Minibinder variants against Reichenbachiella shikimate kinase

The target is shikimate kinase from Reichenbachiella, an enzyme that phosphorylates shikimate on the route to aromatic amino acids. The site is a mostly helical surface with adjoining loops, where nonpolar side chains lie among polar and charged ones.

Target sequence: MKYPEKIFLVGMPGSGKSTLGKKLAEKLDRNFFDLDAEIERMAGWVIPDIFAQVGEDYFRELENSVLLMLIRLNEPAVIATGGGAPCHYDNMDQMNAAGTTIFLDTPLQVLVERVKQEKSSRPLVNEMADDSLTQDMETLYKKRLPQYEEASFTTNSTLEDVLLHLETIKS

Starting binder, 68 residues: HKLSKEEKEENAKLRYIFMVKYIKEFHKELLEILKKHDNGEIDEDELQEALAALARKYMKKYADKFKI

Computed backbone of the complex, before any changes:
Amino acid sequence: MKYPEKIFLVGMPGSGKSTLGKKLAEKLDRNFFDLDAEIERMAGWVIPDIFAQVGEDYFRELENSVLLMLIRLNEPAVIATGGGAPCHYDNMDQMNAAGTTIFLDTPLQVLVERVKQEKSSRPLVNEMADDSLTQDMETLYKKRLPQYEEASFTTNSTLEDVLLHLETIKS
Amino acid sequence: HKLSKEEKEENAKLRYIFMVKYIKEFHKELLEILKKHDNGEIDEDELQEALAALARKYMKKYADKFKI
Repeated sequence: MKYPEKIFLVGMPGSGKSTLGKKLAEKLDRNFFDLDAEIERMAGWVIPDIFAQVGEDYFRELENSVLLMLIRLNEPAVIATGGGAPCHYDNMDQMNAAGTTIFLDTPLQVLVERVKQEKSSRPLVNEMADDSLTQDMETLYKKRLPQYEEASFTTNSTLEDVLLHLETIKS
Repeated sequence: HKLSKEEKEENAKLRYIFMVKYIKEFHKELLEILKKHDNGEIDEDELQEALAALARKYMKKYADKFKI
């Protein structure tokens, strides 16, 4: 409301939030922040170790705190969020009040392929067996979809589509 | 390599206690500041000063991004 407007990217693990967020931030001449990276920098631990040390509930409390601080930064910014961030506390409501939320609805097949390549960096996904990865990702997607759909708009996860939607909203 | 099982367990408990305390204190202090602003006890300039102080304590790199 009184803070410079933010743009938030939400979506499943593997949806490309950080990659697209960096490109968008560069195009809009804004700073880019990755919520997970900021959590890790504050904690001094990588997210898998935070989960192992204090569990998910305390991780989500820390996530909520860091998000609330990023919302109040005195500059416009593009913020990539972790896949679970919209689903805890009132995070999705807070992001929608602070600016525009963009749901990167990447096709499940693409998500599964990317996650197979990145498996060591995602604690909840790392627990999924390779034989059941597609089904487990689909289950997680269906669980989280109601929160993701609260975004200002949904995109096919391309920079061109995002820019088009952003021009429409500014009218 | 000289740490006993009992010493490793005690170190893990201390790390848990300290990290949980850090997370809870940051969250509590932040919510108290936001509540004071929502209730009208502090204005926007006072809010920005309080957030800058909190950032210096917990998020040093971003302290300059809040006014003052």

All structures here, and all verdicts on whether binding rises, falls or holds, are computed rather than measured. The binder meets the target with two helices. Each design makes replacements in the parent sequence, meaning the best binder so far, and they are carried forward only where stated.

The first design is p.Ala12Ser/p.Leu47Phe. Binder Ala12, in helix 1, makes a backbone hydrogen bond to target Gln53, and Leu47, in helix 2, grazes target Tyr3. The predicted outcome is a large loss of affinity. Ser12 has no lasting contact, Phe47 lies against target Arg72, and the binder shifts, breaking helix 1 contacts with target Val54 and Tyr58. Either replacement could be responsible.

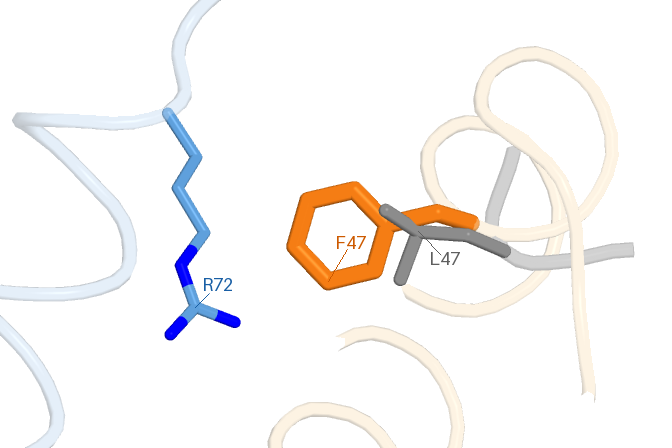
The p.Leu47Phe site and target Arg72, with the old side chain in gray (overlaid on the new pose), the new one in orange and the target in blue. These views use one predicted model apiece and draw its polar contacts as dashes; the text counts only contacts that most of the models share.

In p.Lys61His/p.Tyr62Phe, helix 2 gives up a lysine close to the like charge of target Arg41, and a tyrosine that hydrogen-bonds to target Glu38 and touches Phe33, Arg41 and Leu73. With this pair, the target is predicted to find the binder a tighter partner. His61 holds no contact, Phe62 rests on target Ala43, and the repositioned binder brings its Arg15 and Met19 to target Gln53. Relief of charge repulsion or loss of the hydroxyl may favor the new placement. This becomes the parent sequence.

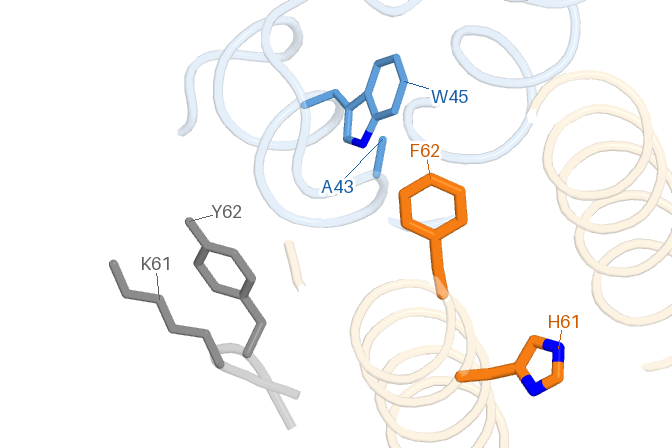
The p.Lys61His/p.Tyr62Phe sites with target Ala43 and Trp45.

Here p.Phe66Lys is examined, at a helix 2 position with no stable target contact in the current parent sequence. Modelled binding is enhanced. Lys66 lies along target Gly44 and Trp45 and hydrogen-bonds to the Gly44 backbone. The gain may come from these contacts or from removing an unengaged aromatic ring. The replacement is carried forward.

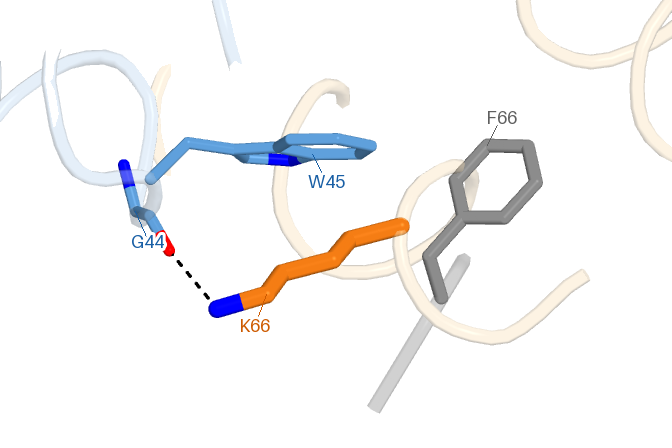
The p.Phe66Lys site with target Gly44 and Trp45.

The design p.His37Asn/p.Asp38Leu alters helix 1 residues that meet target Arg72, the histidine by a hydrogen bond and the aspartate by a salt bridge. Introducing the pair greatly decreases predicted affinity. Asn37 bonds to target Tyr3 instead, and Leu38 finds no regular partner. Leaving the arginine without these polar partners is a likely cost.

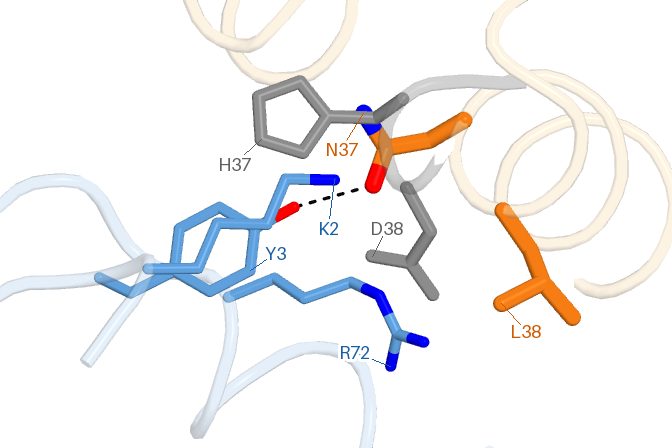
The p.His37Asn/p.Asp38Leu sites with target Lys2, Tyr3 and Arg72.

The binder is next changed by p.Phe26Ser, where the helix 1 ring sits among target Met42, Leu62, Ser65 and Met69. What follows for computed binding is severe impairment. Ser26 keeps only target Met42, adding a hydrogen bond to its backbone, and the binder moves. A small polar side chain probably cannot fill this largely nonpolar patch.

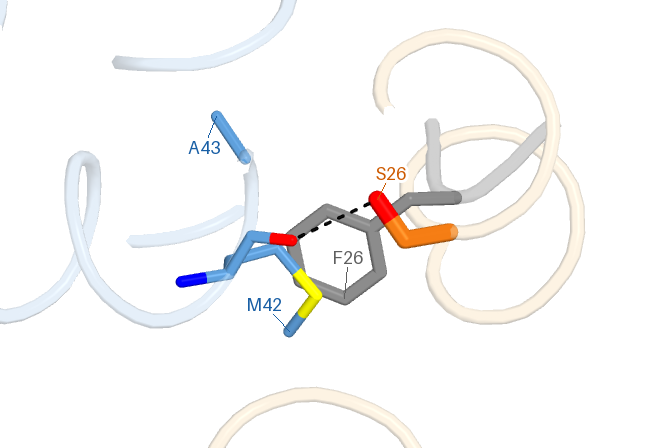
The p.Phe26Ser site with target Met42 and Ala43.

In p.Met19Arg/p.Asp38Leu, the outgoing methionine touches target Trp45, Gln53 and Val54, and the aspartate pairs with target Arg72. The prediction is a large loss of affinity. The variant cannot be placed reliably on the target, so its contacts are unknown. A charge in a mostly nonpolar spot and a missing salt bridge could both contribute.

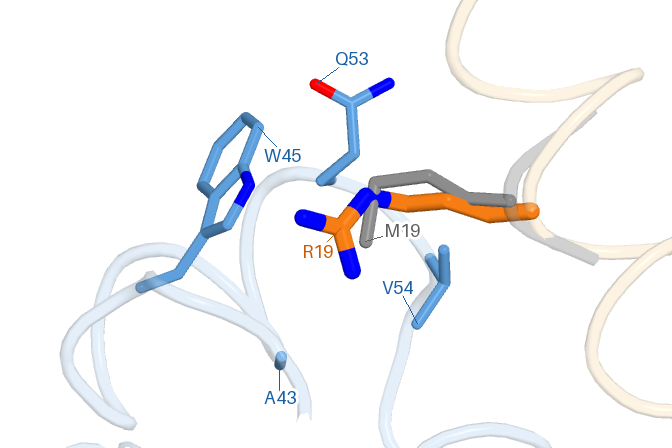
The p.Met19Arg site, laid onto the parent's pose, with target Ala43, Trp45, Gln53 and Val54.

The pair p.Arg15Lys/p.Asp38Ser replaces that same aspartate and a helix 1 arginine that leans on target Trp45 and hydrogen-bonds to Gln53. The target is expected to find this binder a much looser partner. Lys15 keeps the tryptophan contact but not the hydrogen bond, Ser38 offers target Arg72 a hydrogen bond in place of the salt bridge, and the pose changes. These reduced polar links may be too little to hold helix 1 in place.

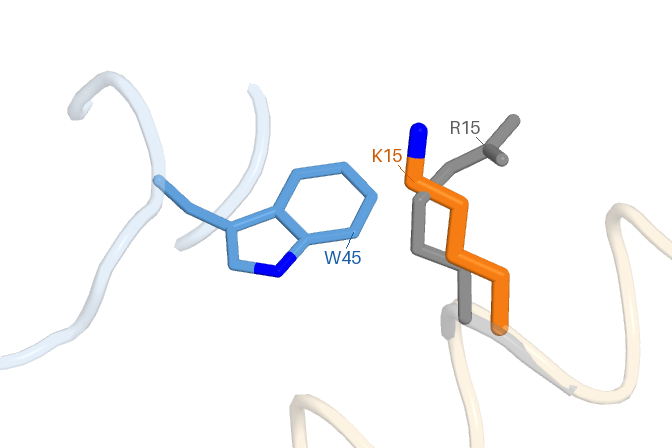
The p.Arg15Lys site with target Trp45.

Next, p.Lys66Leu removes the lysine that contacts target Gly44 and Trp45. Predicted binding is essentially unaffected. Leu66 settles against target Phe33 and Glu75, while helix 1 trades some contacts for others. The lysine's hydrogen bond thus appears dispensable, perhaps because this end of the binder has more than one place to rest.

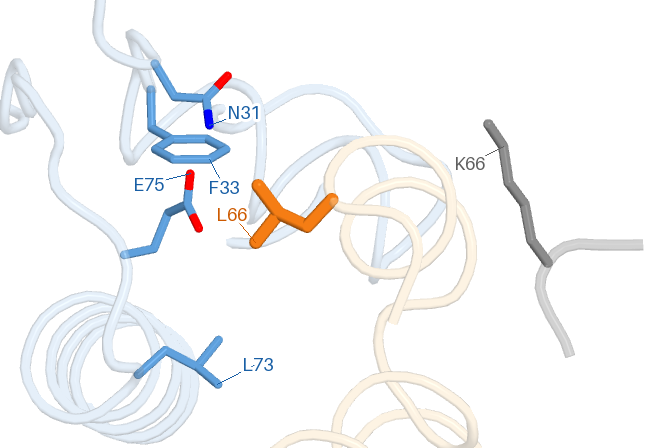
The p.Lys66Leu site with target Asn31, Phe33, Leu73 and Glu75.

The replacement p.Met59Val shortens a helix 2 side chain that touches target Arg41 and Met42. Introducing it leaves computed affinity about the same. Val59 still reaches target Met42, which suggests that the arginine contact adds little.

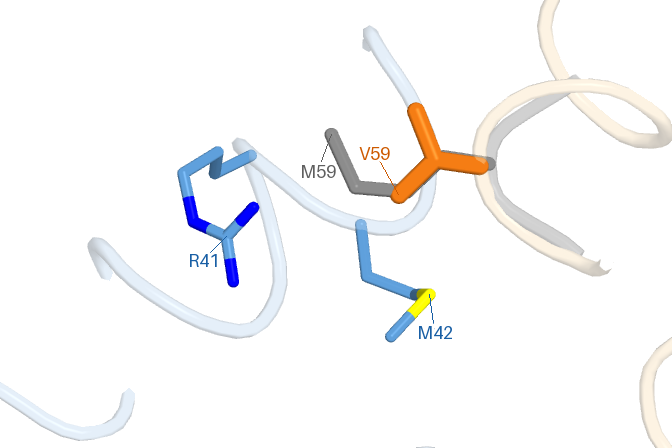
The p.Met59Val site with target Arg41 and Met42.

Helix 2 is changed by p.Leu51Phe/p.Phe62Val. Binder Leu51 only brushes target Met69 and Arg72, while binder Phe62 sits against target Met42 and Ala43. Impaired binding is predicted. Phe51 engages the leucine's neighbors more fully, but Val62 touches only target Gly44, and the binder shifts. Losing the ring at 62 may outweigh the added packing, although bulk at 51 could itself move the binder.

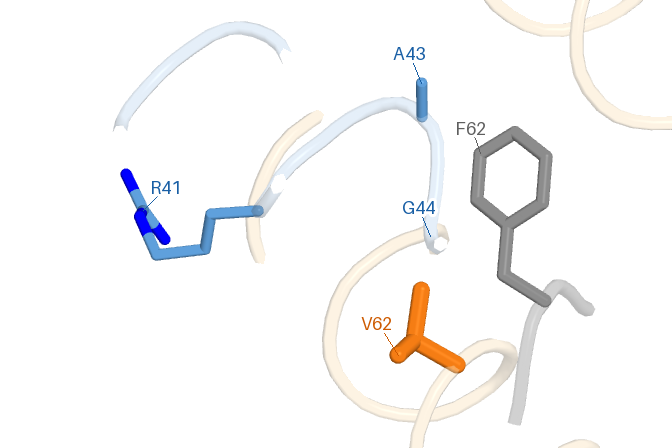
The p.Phe62Val site with target Arg41, Ala43 and Gly44.

The design p.Leu34Pro/p.Phe62Val takes the same ring away from target Met42 and Ala43 and replaces a helix 1 leucine lying on target Leu68 and Arg72. The computed outcome is a large loss of affinity. In an altered pose, Pro34 retains only target Arg72 and Val62 skims target Arg41. Proline lacks the backbone NH that a helix needs, so it probably adds to any cost of the valine.

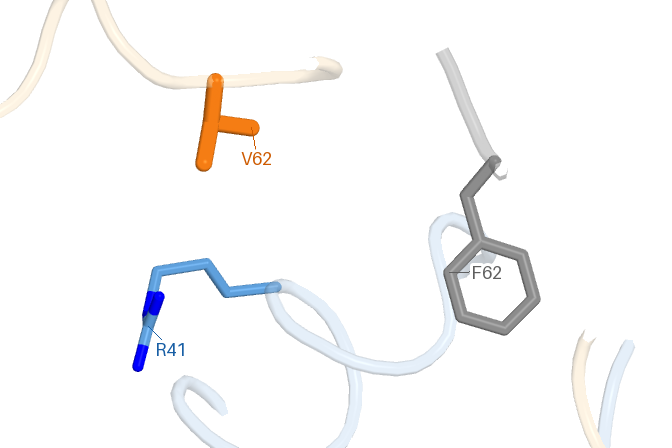
The p.Phe62Val site with target Arg41.

In p.His61Lys/p.Lys65Val, neither outgoing helix 2 residue has a persistent target contact. With both replaced, the target is predicted to find the binder a tighter partner. Lys61 stays unengaged and Val65 lightly touches target Trp45, while binder Met19 gains target Ile50 and binder Leu51 gains target Met69. The local contacts do not readily explain the gain. Since lysine returns at 61, histidine there seems unnecessary. This design becomes the parent sequence.

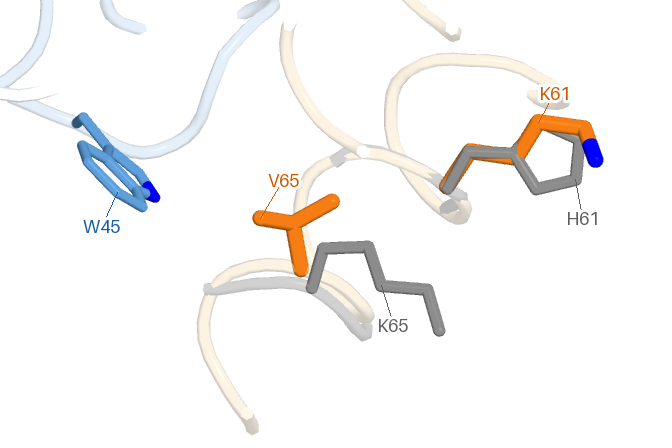
The p.His61Lys/p.Lys65Val sites with target Trp45.

Here p.Leu34Met is examined, at the leucine resting on target Leu68 and Arg72. Modelled binding is about the same. Met34 keeps both neighbors, as might be expected of another nonpolar residue that suits a helix.

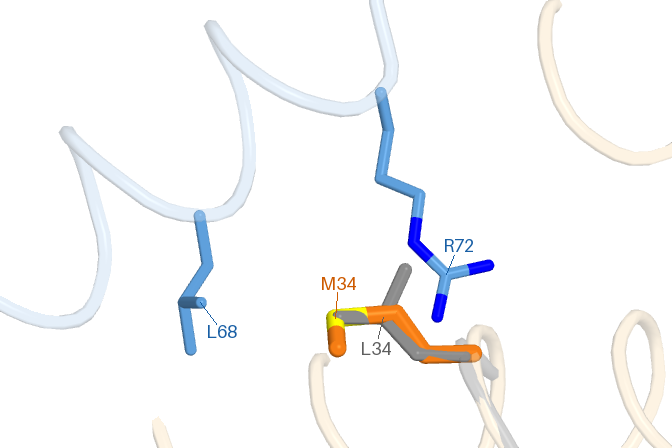
The p.Leu34Met site with target Leu68 and Arg72.

The replacement p.Gln48Asn shortens a helix 2 side chain that hydrogen-bonds to the backbone of target Arg72 and touches Asn74. Introducing it leaves predicted affinity roughly unchanged. Binder Asn48 scarcely reaches either residue, so these contacts seem to matter little.

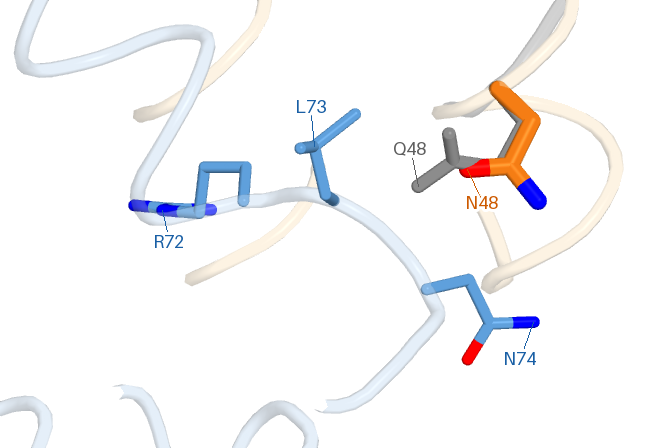
The p.Gln48Asn site with target Arg72, Leu73 and Asn74.

The binder is changed by p.Ala55Leu, at a helix 2 alanine just within reach of target Met42 and Met69. No net effect on binding is predicted. Leu55 packs against target Met42, while binder Met59 loses target Arg41. There appears to be spare room here, with little reward for filling it.

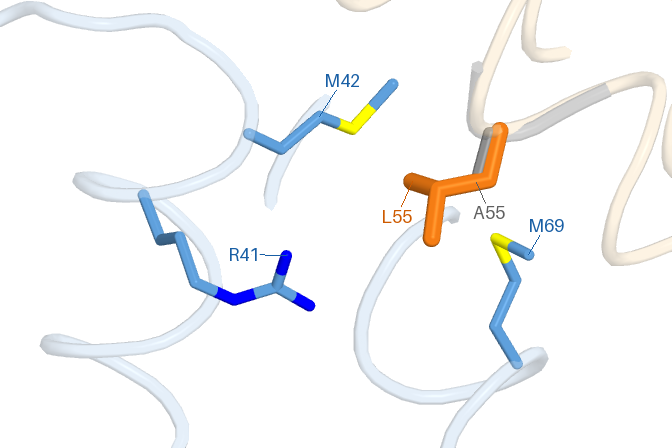
The p.Ala55Leu site with target Arg41, Met42 and Met69.

In p.Leu30Met, the outgoing helix 1 leucine contacts target Ser65, Leu68 and Met69. The predicted outcome is no appreciable change in affinity. Met30 keeps only target Met69, which may be enough nonpolar contact at this position.

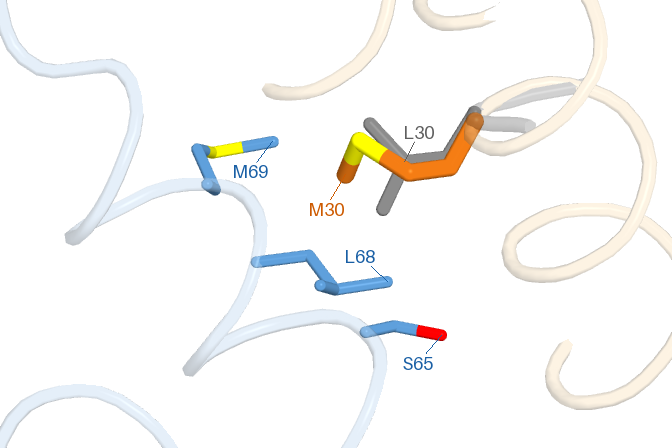
The p.Leu30Met site with target Ser65, Leu68 and Met69.

The pair p.His27Gln/p.Gln48Arg replaces a helix 1 histidine that touches target Glu61 and Ser65 and hydrogen-bonds to Asn64, along with the glutamine beside target Arg72 and Asn74. The target is expected to find this binder much the same partner. Gln27 hydrogen-bonds to target Asn64 and Ser65 and stays against Glu61, while binder Arg48 makes no consistent contact. The amide plausibly takes over the histidine's polar role.

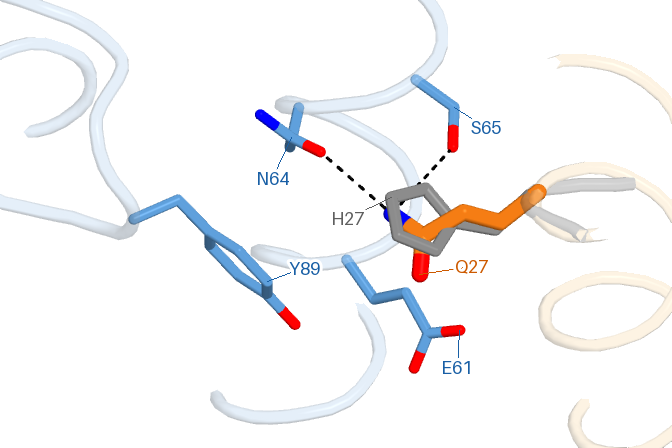
The p.His27Gln site with target Glu61, Asn64, Ser65 and Tyr89.

Here p.Ala55Phe is examined, again at the alanine that grazes target Met42 and Met69. Computed binding is largely unaffected. The ring covers target Arg41, Met42 and Met69, but binder Met59 again loses its arginine contact. As with leucine, the bulk may mostly redistribute packing.

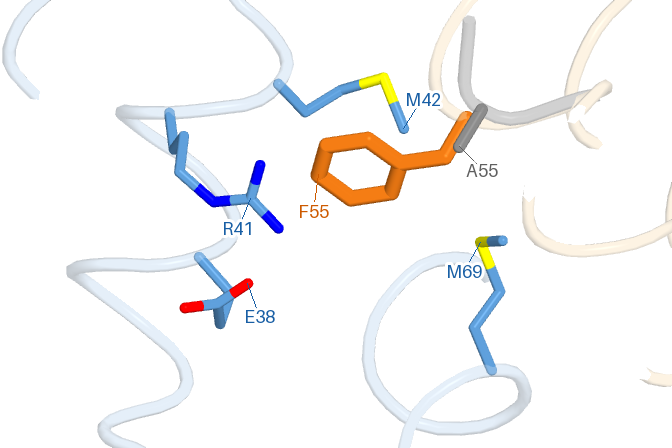
The p.Ala55Phe site with target Glu38, Arg41, Met42 and Met69.

The best design overall is the parent sequence produced by p.His61Lys/p.Lys65Val. It differs from the start by p.Tyr62Phe/p.Lys65Val/p.Phe66Lys and is predicted to bind far better, with a confidently modelled interface.

Its sequence is: HKLSKEEKEENAKLRYIFMVKYIKEFHKELLEILKKHDNGEIDEDELQEALAALARKYMKKFADVKKI

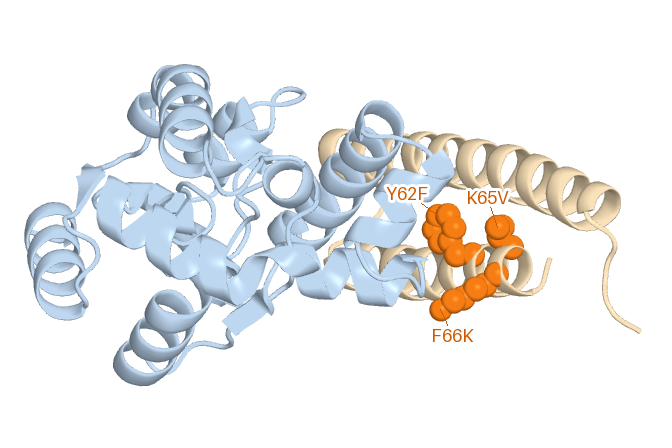
The whole final complex, with the target in pale blue, the binder in pale orange and side chains that differ from the start as orange spheres.

Against this target, the predictions favor a nonpolar face along binder helix 1. The clearest requirement is a large side chain such as Phe26, against target Met42, Leu62 and Met69. Binder Met19 covers target Trp45, Ile50 and Val54, and leucine or methionine serves at binder positions 30 and 34. Binder Tyr16, Val20, Ile23 and Lys24 line the target's Val54 and Tyr58 patch but are untested. Among the binder's polar residues, the predictions favor histidine or glutamine at 27 near target Asn64, Arg15 beside target Trp45, and His37 and Asp38 facing target Arg72, although all of this evidence comes from paired replacements.

On binder helix 2, the favored combination is Phe62 against target Met42 and Ala43, with Val65 and Lys66 near target Trp45. Leucine at 66 does about as well where tested, and positions 48, 55 and 59 tolerate the replacements tried without predicted gain. The predictions argue against serine at binder position 26. Less directly, because each comes with a second replacement, they also disfavor proline at 34, arginine at 19, valine at 62, loss of the acid at 38, and Ser12 together with Phe47.